# A minibinder at the surface of an IS200-like transposase domain

The target was a transposase IS200-like domain-containing protein from Saprospiraceae, possibly a single domain of the full protein. Its site comprised a group of strands bearing aromatic and acidic side chains, the loops around them and a neighbouring helical stretch. The binder was a helical minibinder of 72 residues. All structures were generated by modelling, and their effects on binding were computed rather than measured.

Target sequence: MRTNPHLPYRKDLRLKGNDYSREGAYFITICCQEMRHRFGKVINGVMQFNECGQIAHDEWAELKARYPHCDFDVFQIMPNHLHGIVVVGAQTVPVLAGTTARVVRAASISDMMSAYKSIVACRCLEIYKSKNQQMGKLWLRSYDDEIIRDERAFKSISNYIINNPKKWSEK

Starting binder sequence: MSESEEIYEILLKKVLKALRKNKKEIKEKKSLSFPAVQLLADADQILEEVVSEEEKLKFFREVEKELDEIIK

Predicted structure:
Amino acid sequence: MRTNPHLPYRKDLRLKGNDYSREGAYFITICCQEMRHRFGKVINGVMQFNECGQIAHDEWAELKARYPHCDFDVFQIMPNHLHGIVVVGAQTVPVLAGTTARVVRAASISDMMSAYKSIVACRCLEIYKSKNQQMGKLWLRSYDDEIIRDERAFKSISNYIINNPKKWSEK
Amino acid sequence: MSESEEIYEILLKKVLKALRKNKKEIKEKKSLSFPAVQLLADADQILEEVVSEEEKLKFFREVEKELDEIIK
């Protein structure tokens, strides 16, 4: 029987007053415009970042520090897209002001992904300018998110993400 | 029509059909669905071996034009 309702976030840290209506793990995909290979190439099943790929990787790795209500541990940058899992906790978080706590709305997945895309594009633009090259639009205009329904799906999607460079090489 | 032109057209039909089939979801989410994204990734790898880079970019510009029409 596979009835583990526990999602891969720390539910034992639920606090009174927090909004948990959007809790869960979400499978994220973001593509480069025109599926251009902006981030590097896969060699022998290993993603080899160019400068923009390193920026995309590093900015994703920074998301935990920017958005502590989420986890972003599982991700993979590919030459023309990326995949990640965003584990969302409370949609509101307590903020201490003096001796009183109050609740503020935490950033949504849409807010977080929009900011990520903007920061990466801005930093990549600096690289293109330094090489006297035109970047144009880096990203396809949007991103895909899909809720991960249970722990089995989480493991399966995690393995898909981790193995993406190997599968790319086998094609 | 050459073999590469046939492959181009077959893939384009498949991708556009997938976008149209999922039109409501795409419009609501303002994004591709994961099956459509996977199809784009597969198309990229096939086209990379079959057509020029310029033709591959043209393919995805056509796909993005359809996406823009759905979302607008």

The binder's first helix and following loop lay along target residues 140 to 146. Its second helix crossed the strands and reached target Tyr160, Trp168 and Lys171, while its third met target residues 33 to 36, Leu140 and Arg141. Each variant was made from, and compared with, the running best.

## The third helix and its surroundings

With glutamate in place of binder Asp68, predicted binding remained comparable. Both acids formed a salt bridge with target Arg141, suggesting that this flexible partner accommodated either length. The starting design remained the running best.

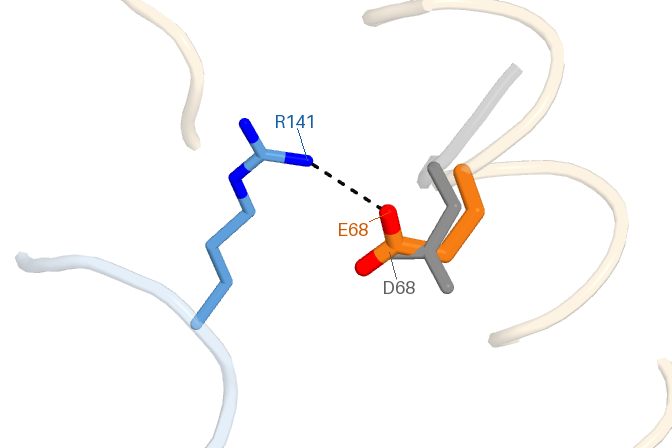
Glutamate in place of Asp68 beside target Arg141, with the old side chain gray, the new one orange and target residues blue, as in all close-ups. Each close-up shows one of several predicted models, with close polar atoms joined by dashes; only those that persist from model to model count as bonds in the text.

With isoleucine in place of Leu32, lysine in place of Glu48, leucine in place of Phe60 and asparagine in place of Glu64, the binder was expected to hold the target far more weakly. Leu32 had rested against target Leu140, Phe60 against Glu34 and Met35, and Glu64 had hydrogen-bonded to Gln33 and the Glu34 backbone; Glu48 only grazed target His37. The variant could not be placed reliably and was discarded, with no single change identifiable as the cause.

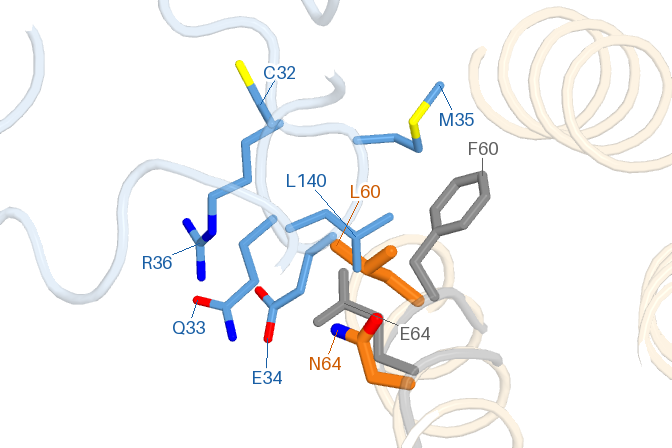
Asparagine in place of Glu64 and leucine in place of Phe60, laid onto the earlier pose near target residues 32 to 36 and Leu140.

The model suggested that glutamine in place of Glu64, on its own, left affinity lower than before. Glu64 lay close to the like charge of target Glu34, yet neutralising it left the binding geometry uncertain. Its hydrogen bonds may have outweighed the repulsion, since a carboxylate is a stronger acceptor than an amide. Glutamate was retained.

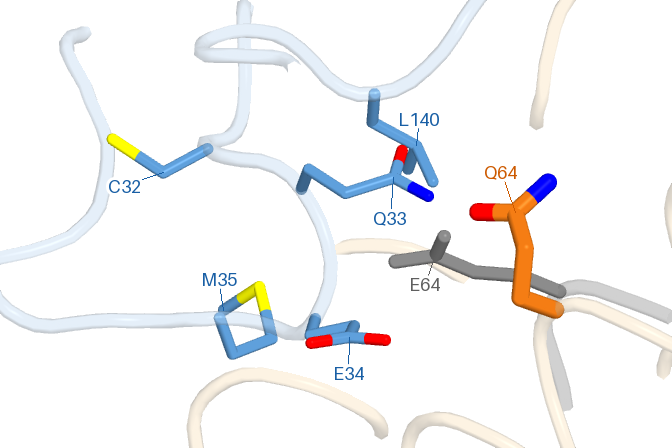
Glutamine in place of Glu64, with target residues 32 to 35 and Leu140.

## The strand surface and the acidic edge

Predicted binding deteriorated with alanine in place of Val37. The binder's valine had packed against Thr29 and Cys31 on the target's strands, whereas the variant had no dependable pose. A lone methyl group was probably too small to cover this patch, and valine stayed.

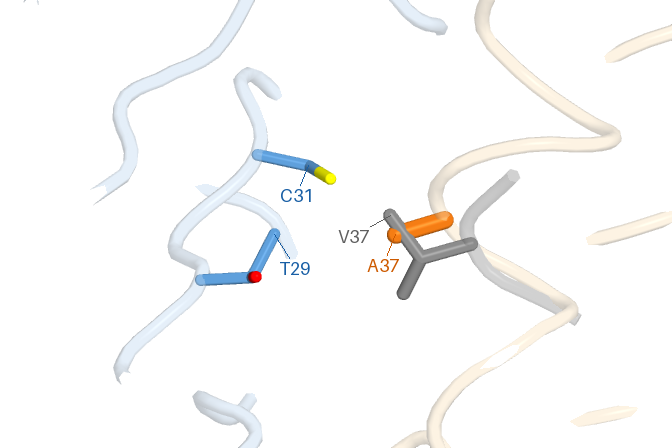
Alanine in place of Val37, with target Thr29 and Cys31.

With lysine in place of Glu25, the target was expected to be held more tightly. The glutamate, in the binder's first helix, had sat near target Glu146. The lysine made no persistent contact in this model, so the gain plausibly came from relieving repulsion along the acidic edge formed by target Asp144, Asp145 and Glu146. This variant became the running best.

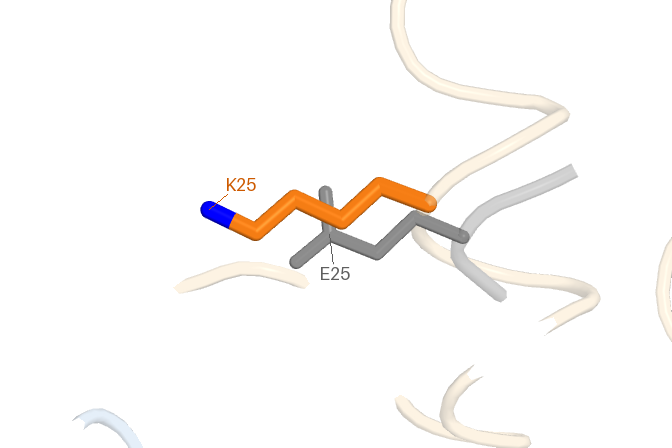
Lysine in place of Glu25, with no target residue close enough to be drawn.

Glycine in place of Ser31 left modelled affinity about where it was. The serine, in the binder's loop, had hydrogen-bonded to the backbone of target Tyr143, while glycine only brushed Ser142. Binder Ile71 meanwhile gained packing against target Arg141. The serine's hydrogen bond thus appeared dispensable, but the change was not adopted.

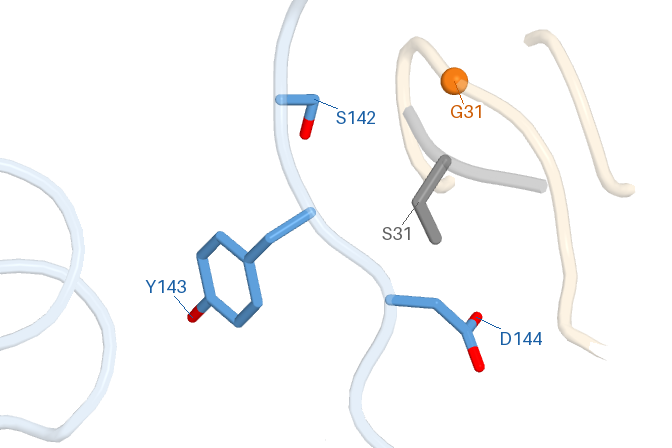
Glycine in place of Ser31, with target Ser142, Tyr143 and Asp144.

## Polar and aromatic contacts across the site

Predicted binding again remained comparable with glutamate in place of Asp68, now alongside Lys25. The salt bridge with target Arg141 persisted. Binder Ser31, Leu32 and Ile71 gained packing against target Tyr143, Leu140 and Arg141, respectively, without evident benefit, and the running best stood.

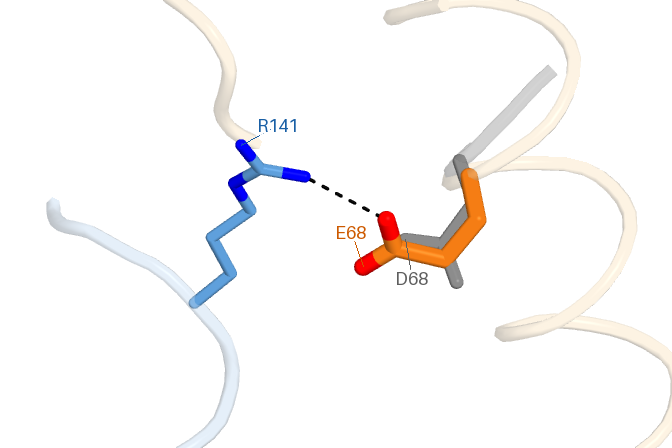
Glutamate in place of Asp68, with target Arg141.

A variant with arginine in place of Lys30, glutamate in place of Leu32, serine in place of Asp44 and aspartate in place of Glu48 was expected to grip the target far more weakly. No reliable pose emerged. Binder Asp44 had hydrogen-bonded to target His37 and Asn80, which a shorter serine might not reach, and Glu32 would bring an acid near target Asp144. Lys30 had bonded to target Ser142 through its backbone, and Glu48 had made little contact. The causes could not be separated, and the variant was dropped.

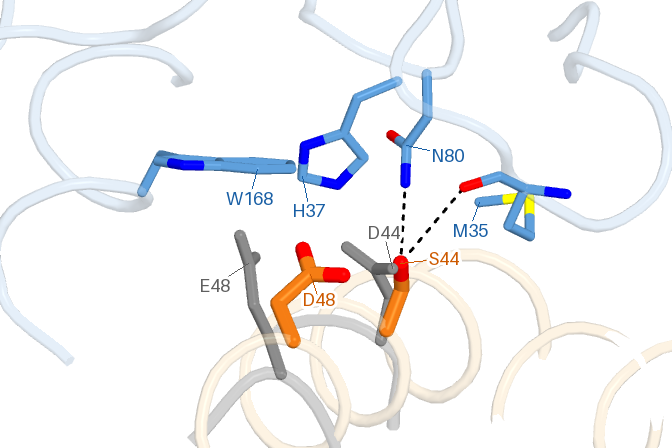
Serine in place of Asp44 and aspartate in place of Glu48, with target Met35, His37, Asn80 and Trp168.

The model suggested that lysine in place of Phe34 left affinity far lower than before. This ring, at the start of the binder's second helix, had packed among target Phe27, His83 and Tyr160. The variant lacked a trustworthy pose, presumably because a flexible, charged side chain was a poor substitute among aromatic neighbours. Phenylalanine was kept.

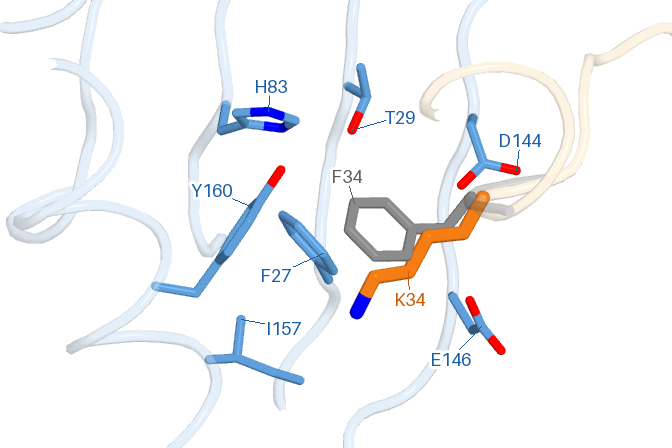
Lysine in place of Phe34, with target residues including Phe27, His83 and Tyr160.

## The margins of the interface

Predicted binding improved with lysine in place of Glu28, glycine in place of Ser31, proline in place of Ser52 and glutamate in place of Asp68. Glu68 kept the bridge to target Arg141, against which binder Ile71 now packed, while binder residues 30 and 31 lost their hydrogen bonds to target Ser142 and Tyr143. Positions 28 and 52 made no lasting contact before or after, so the contacts did not explain the gain. Gly31 and Glu68 had each been neutral alone, which hinted at Lys28, Pro52 or a joint effect. All four changes entered the running best.

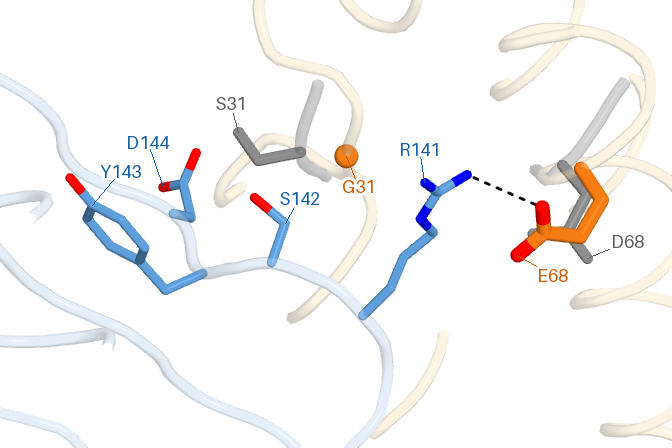
Glycine in place of Ser31 and glutamate in place of Asp68, with target residues Arg141 to Asp144.

With tyrosine in place of Asp42, a weaker hold on the target was expected. The aspartate had formed a salt bridge with target Lys171, whereas tyrosine found no steady partner, and binder Gln38 lost its hydrogen bond to target Tyr160. An acid apparently suited this end of the site better than an uncharged ring, and Asp42 stayed.

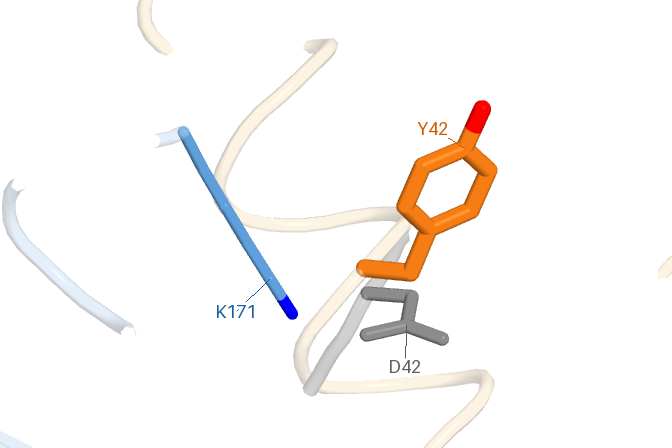
Tyrosine in place of Asp42, with target Lys171.

Threonine in place of Ser33 left modelled affinity lower than before. The binder's serine had lightly touched target Asp144 and Glu146, and threonine grazed only Asp144. So small a difference in contacts offered little explanation, although a branched side chain may have strained the turn into the second helix. The change was rejected.

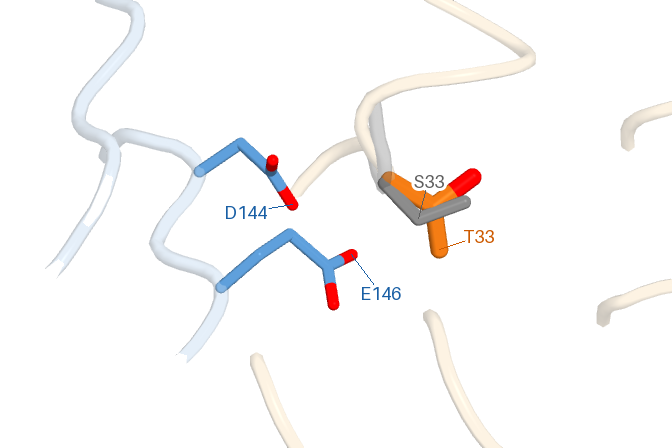
Threonine in place of Ser33, with target Asp144 and Glu146.

## The second helix and its neighbours

Predicted binding deteriorated sharply with aspartate in place of Lys25, tyrosine in place of both Phe34 and Leu40, and arginine in place of Leu57. In the running best, Lys25 had come to form a salt bridge with target Glu146, which aspartate would be likely to repel. Leu40 had packed against target Met35, and Leu57 against Arg36, where arginine would meet a like charge. Tyr34 added a hydroxyl to the ring that had lain against target Phe27. With no secure pose, these remained only candidate causes, and the variant was set aside.

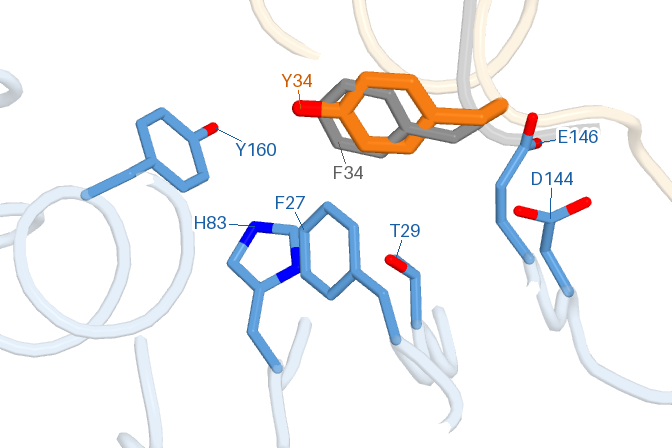
Tyrosine in place of Phe34, with target residues including Phe27, His83 and Tyr160.

With arginine in place of Lys29, lysine in place of Ser33, tyrosine in place of Pro35 and tryptophan in place of Gln45, the target was expected to be held far more weakly. Lys29 had paired with target Asp144 and Glu146 and bonded to the Asp145 backbone, while Gln45 had lain against target Trp168 and Lys171. Ser33 and Pro35 had made little or no contact. Every replacement was bulkier, so crowding was conceivable, but the pose was too uncertain to tell. None was carried forward.

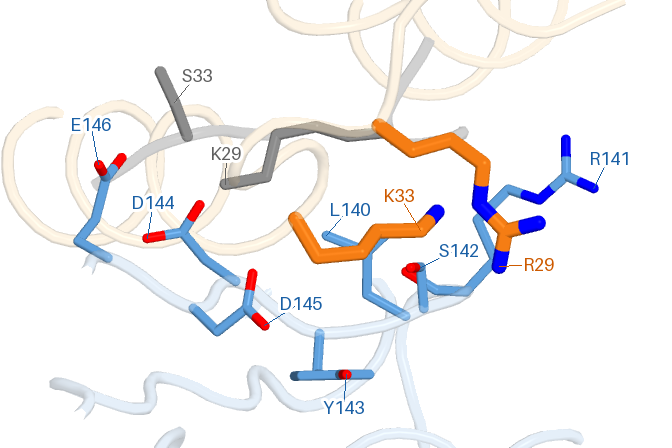
Arginine in place of Lys29 and lysine in place of Ser33, laid onto the earlier pose beside target residues Leu140 to Glu146.

The model suggested that isoleucine in place of Ala41 left affinity far higher than before. Alanine had scarcely reached target Met35, whereas isoleucine packed against His81 on the strand surface, probably filling space that had been empty. Neighbouring contacts shifted: binder Lys29 gained a salt bridge with target Asp145, Phe34 exchanged target His83 and Tyr160 for Glu146, and Val37 left target Cys31. This variant became the running best.

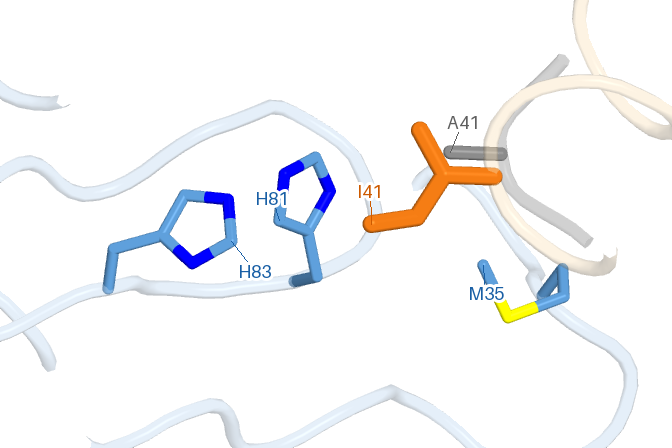
Isoleucine in place of Ala41, with target Met35, His81 and His83.

Predicted binding fell steeply with tyrosine in place of Ser33, isoleucine in place of Phe34, and phenylalanine in place of both Glu64 and Leu67. Ile34 packed against target Asp144 and Glu146 but lacked the contact with Phe27 and the backbone hydrogen bond to Asp144. Phe64 still met target Leu140 but no longer bonded to Glu34. Tyr33 merely skimmed target Asp144, and Phe67 made no stable contact. The losses echoed the single changes at positions 34 and 64, although their shares were unknown, and the variant was not kept.

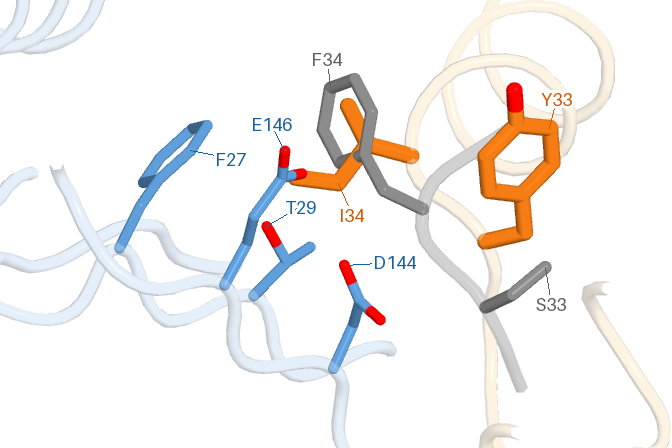
Isoleucine in place of Phe34 and tyrosine in place of Ser33, with target Phe27, Thr29, Asp144 and Glu146.

With leucine in place of Asp44, a far weaker hold on the target was expected. The aspartate had packed against target Met35 and His37 and hydrogen-bonded to His37 and Asn80. Leucine is similar in shape but cannot make such bonds, which may explain why no convincing pose was found. Aspartate was retained.

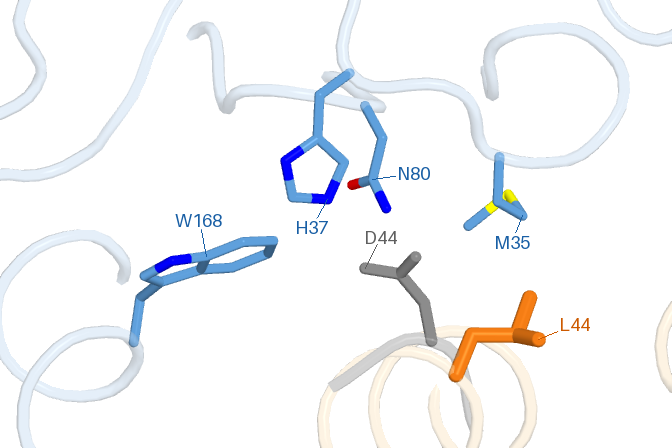
Leucine in place of Asp44, with target Met35, His37, Asn80 and Trp168.

## The complex as a whole

The best design overall was the variant that introduced Ile41, which also carried Lys25, Lys28, Gly31, Pro52 and Glu68. It was predicted to bind far better than the starting design, and its interface was modelled with confidence.

Final binder sequence: MSESEEIYEILLKKVLKALRKNKKKIKKKKGLSFPAVQLLIDADQILEEVVPEEEKLKFFREVEKELEEIIK

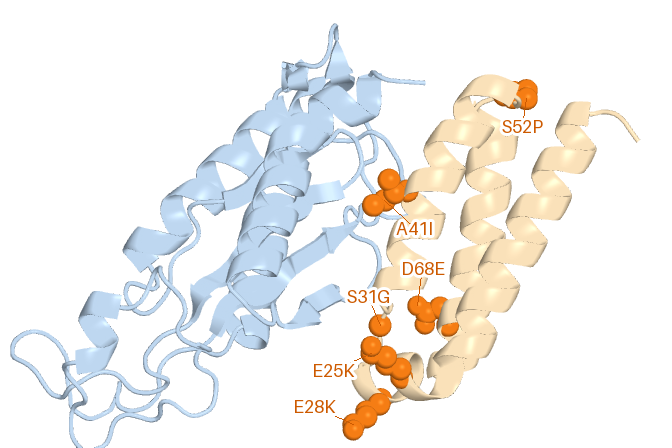
The final complex, with the target pale blue, the binder pale orange and the side chains that differ from the start as orange spheres.

The predictions favoured a nonpolar centre on the binder's second helix, with phenylalanine at position 34 against target Phe27, valine at 37 against Thr29 and a substantial aliphatic side chain, isoleucine, at 41 against His81. Binder Leu32, Leu40, Leu57 and Phe60 supplied surrounding packing, although none was tested alone.

Around this centre, the models preferred aspartate at 44 for target His37 and Asn80, glutamate at 64 for the Glu34 backbone, and lysine at 25 near the acidic edge, which binder Lys29 engaged directly. Aspartate was also preferred at 42, although binder Glu49 was the partner of target Lys171 in the final model. Either acid served at 68, and position 31 tolerated glycine. The predictions argued against an acid at 25, replacing Phe34, shrinking Val37, enlarging Ser33 and removing the carboxylates at 42, 44 or 64.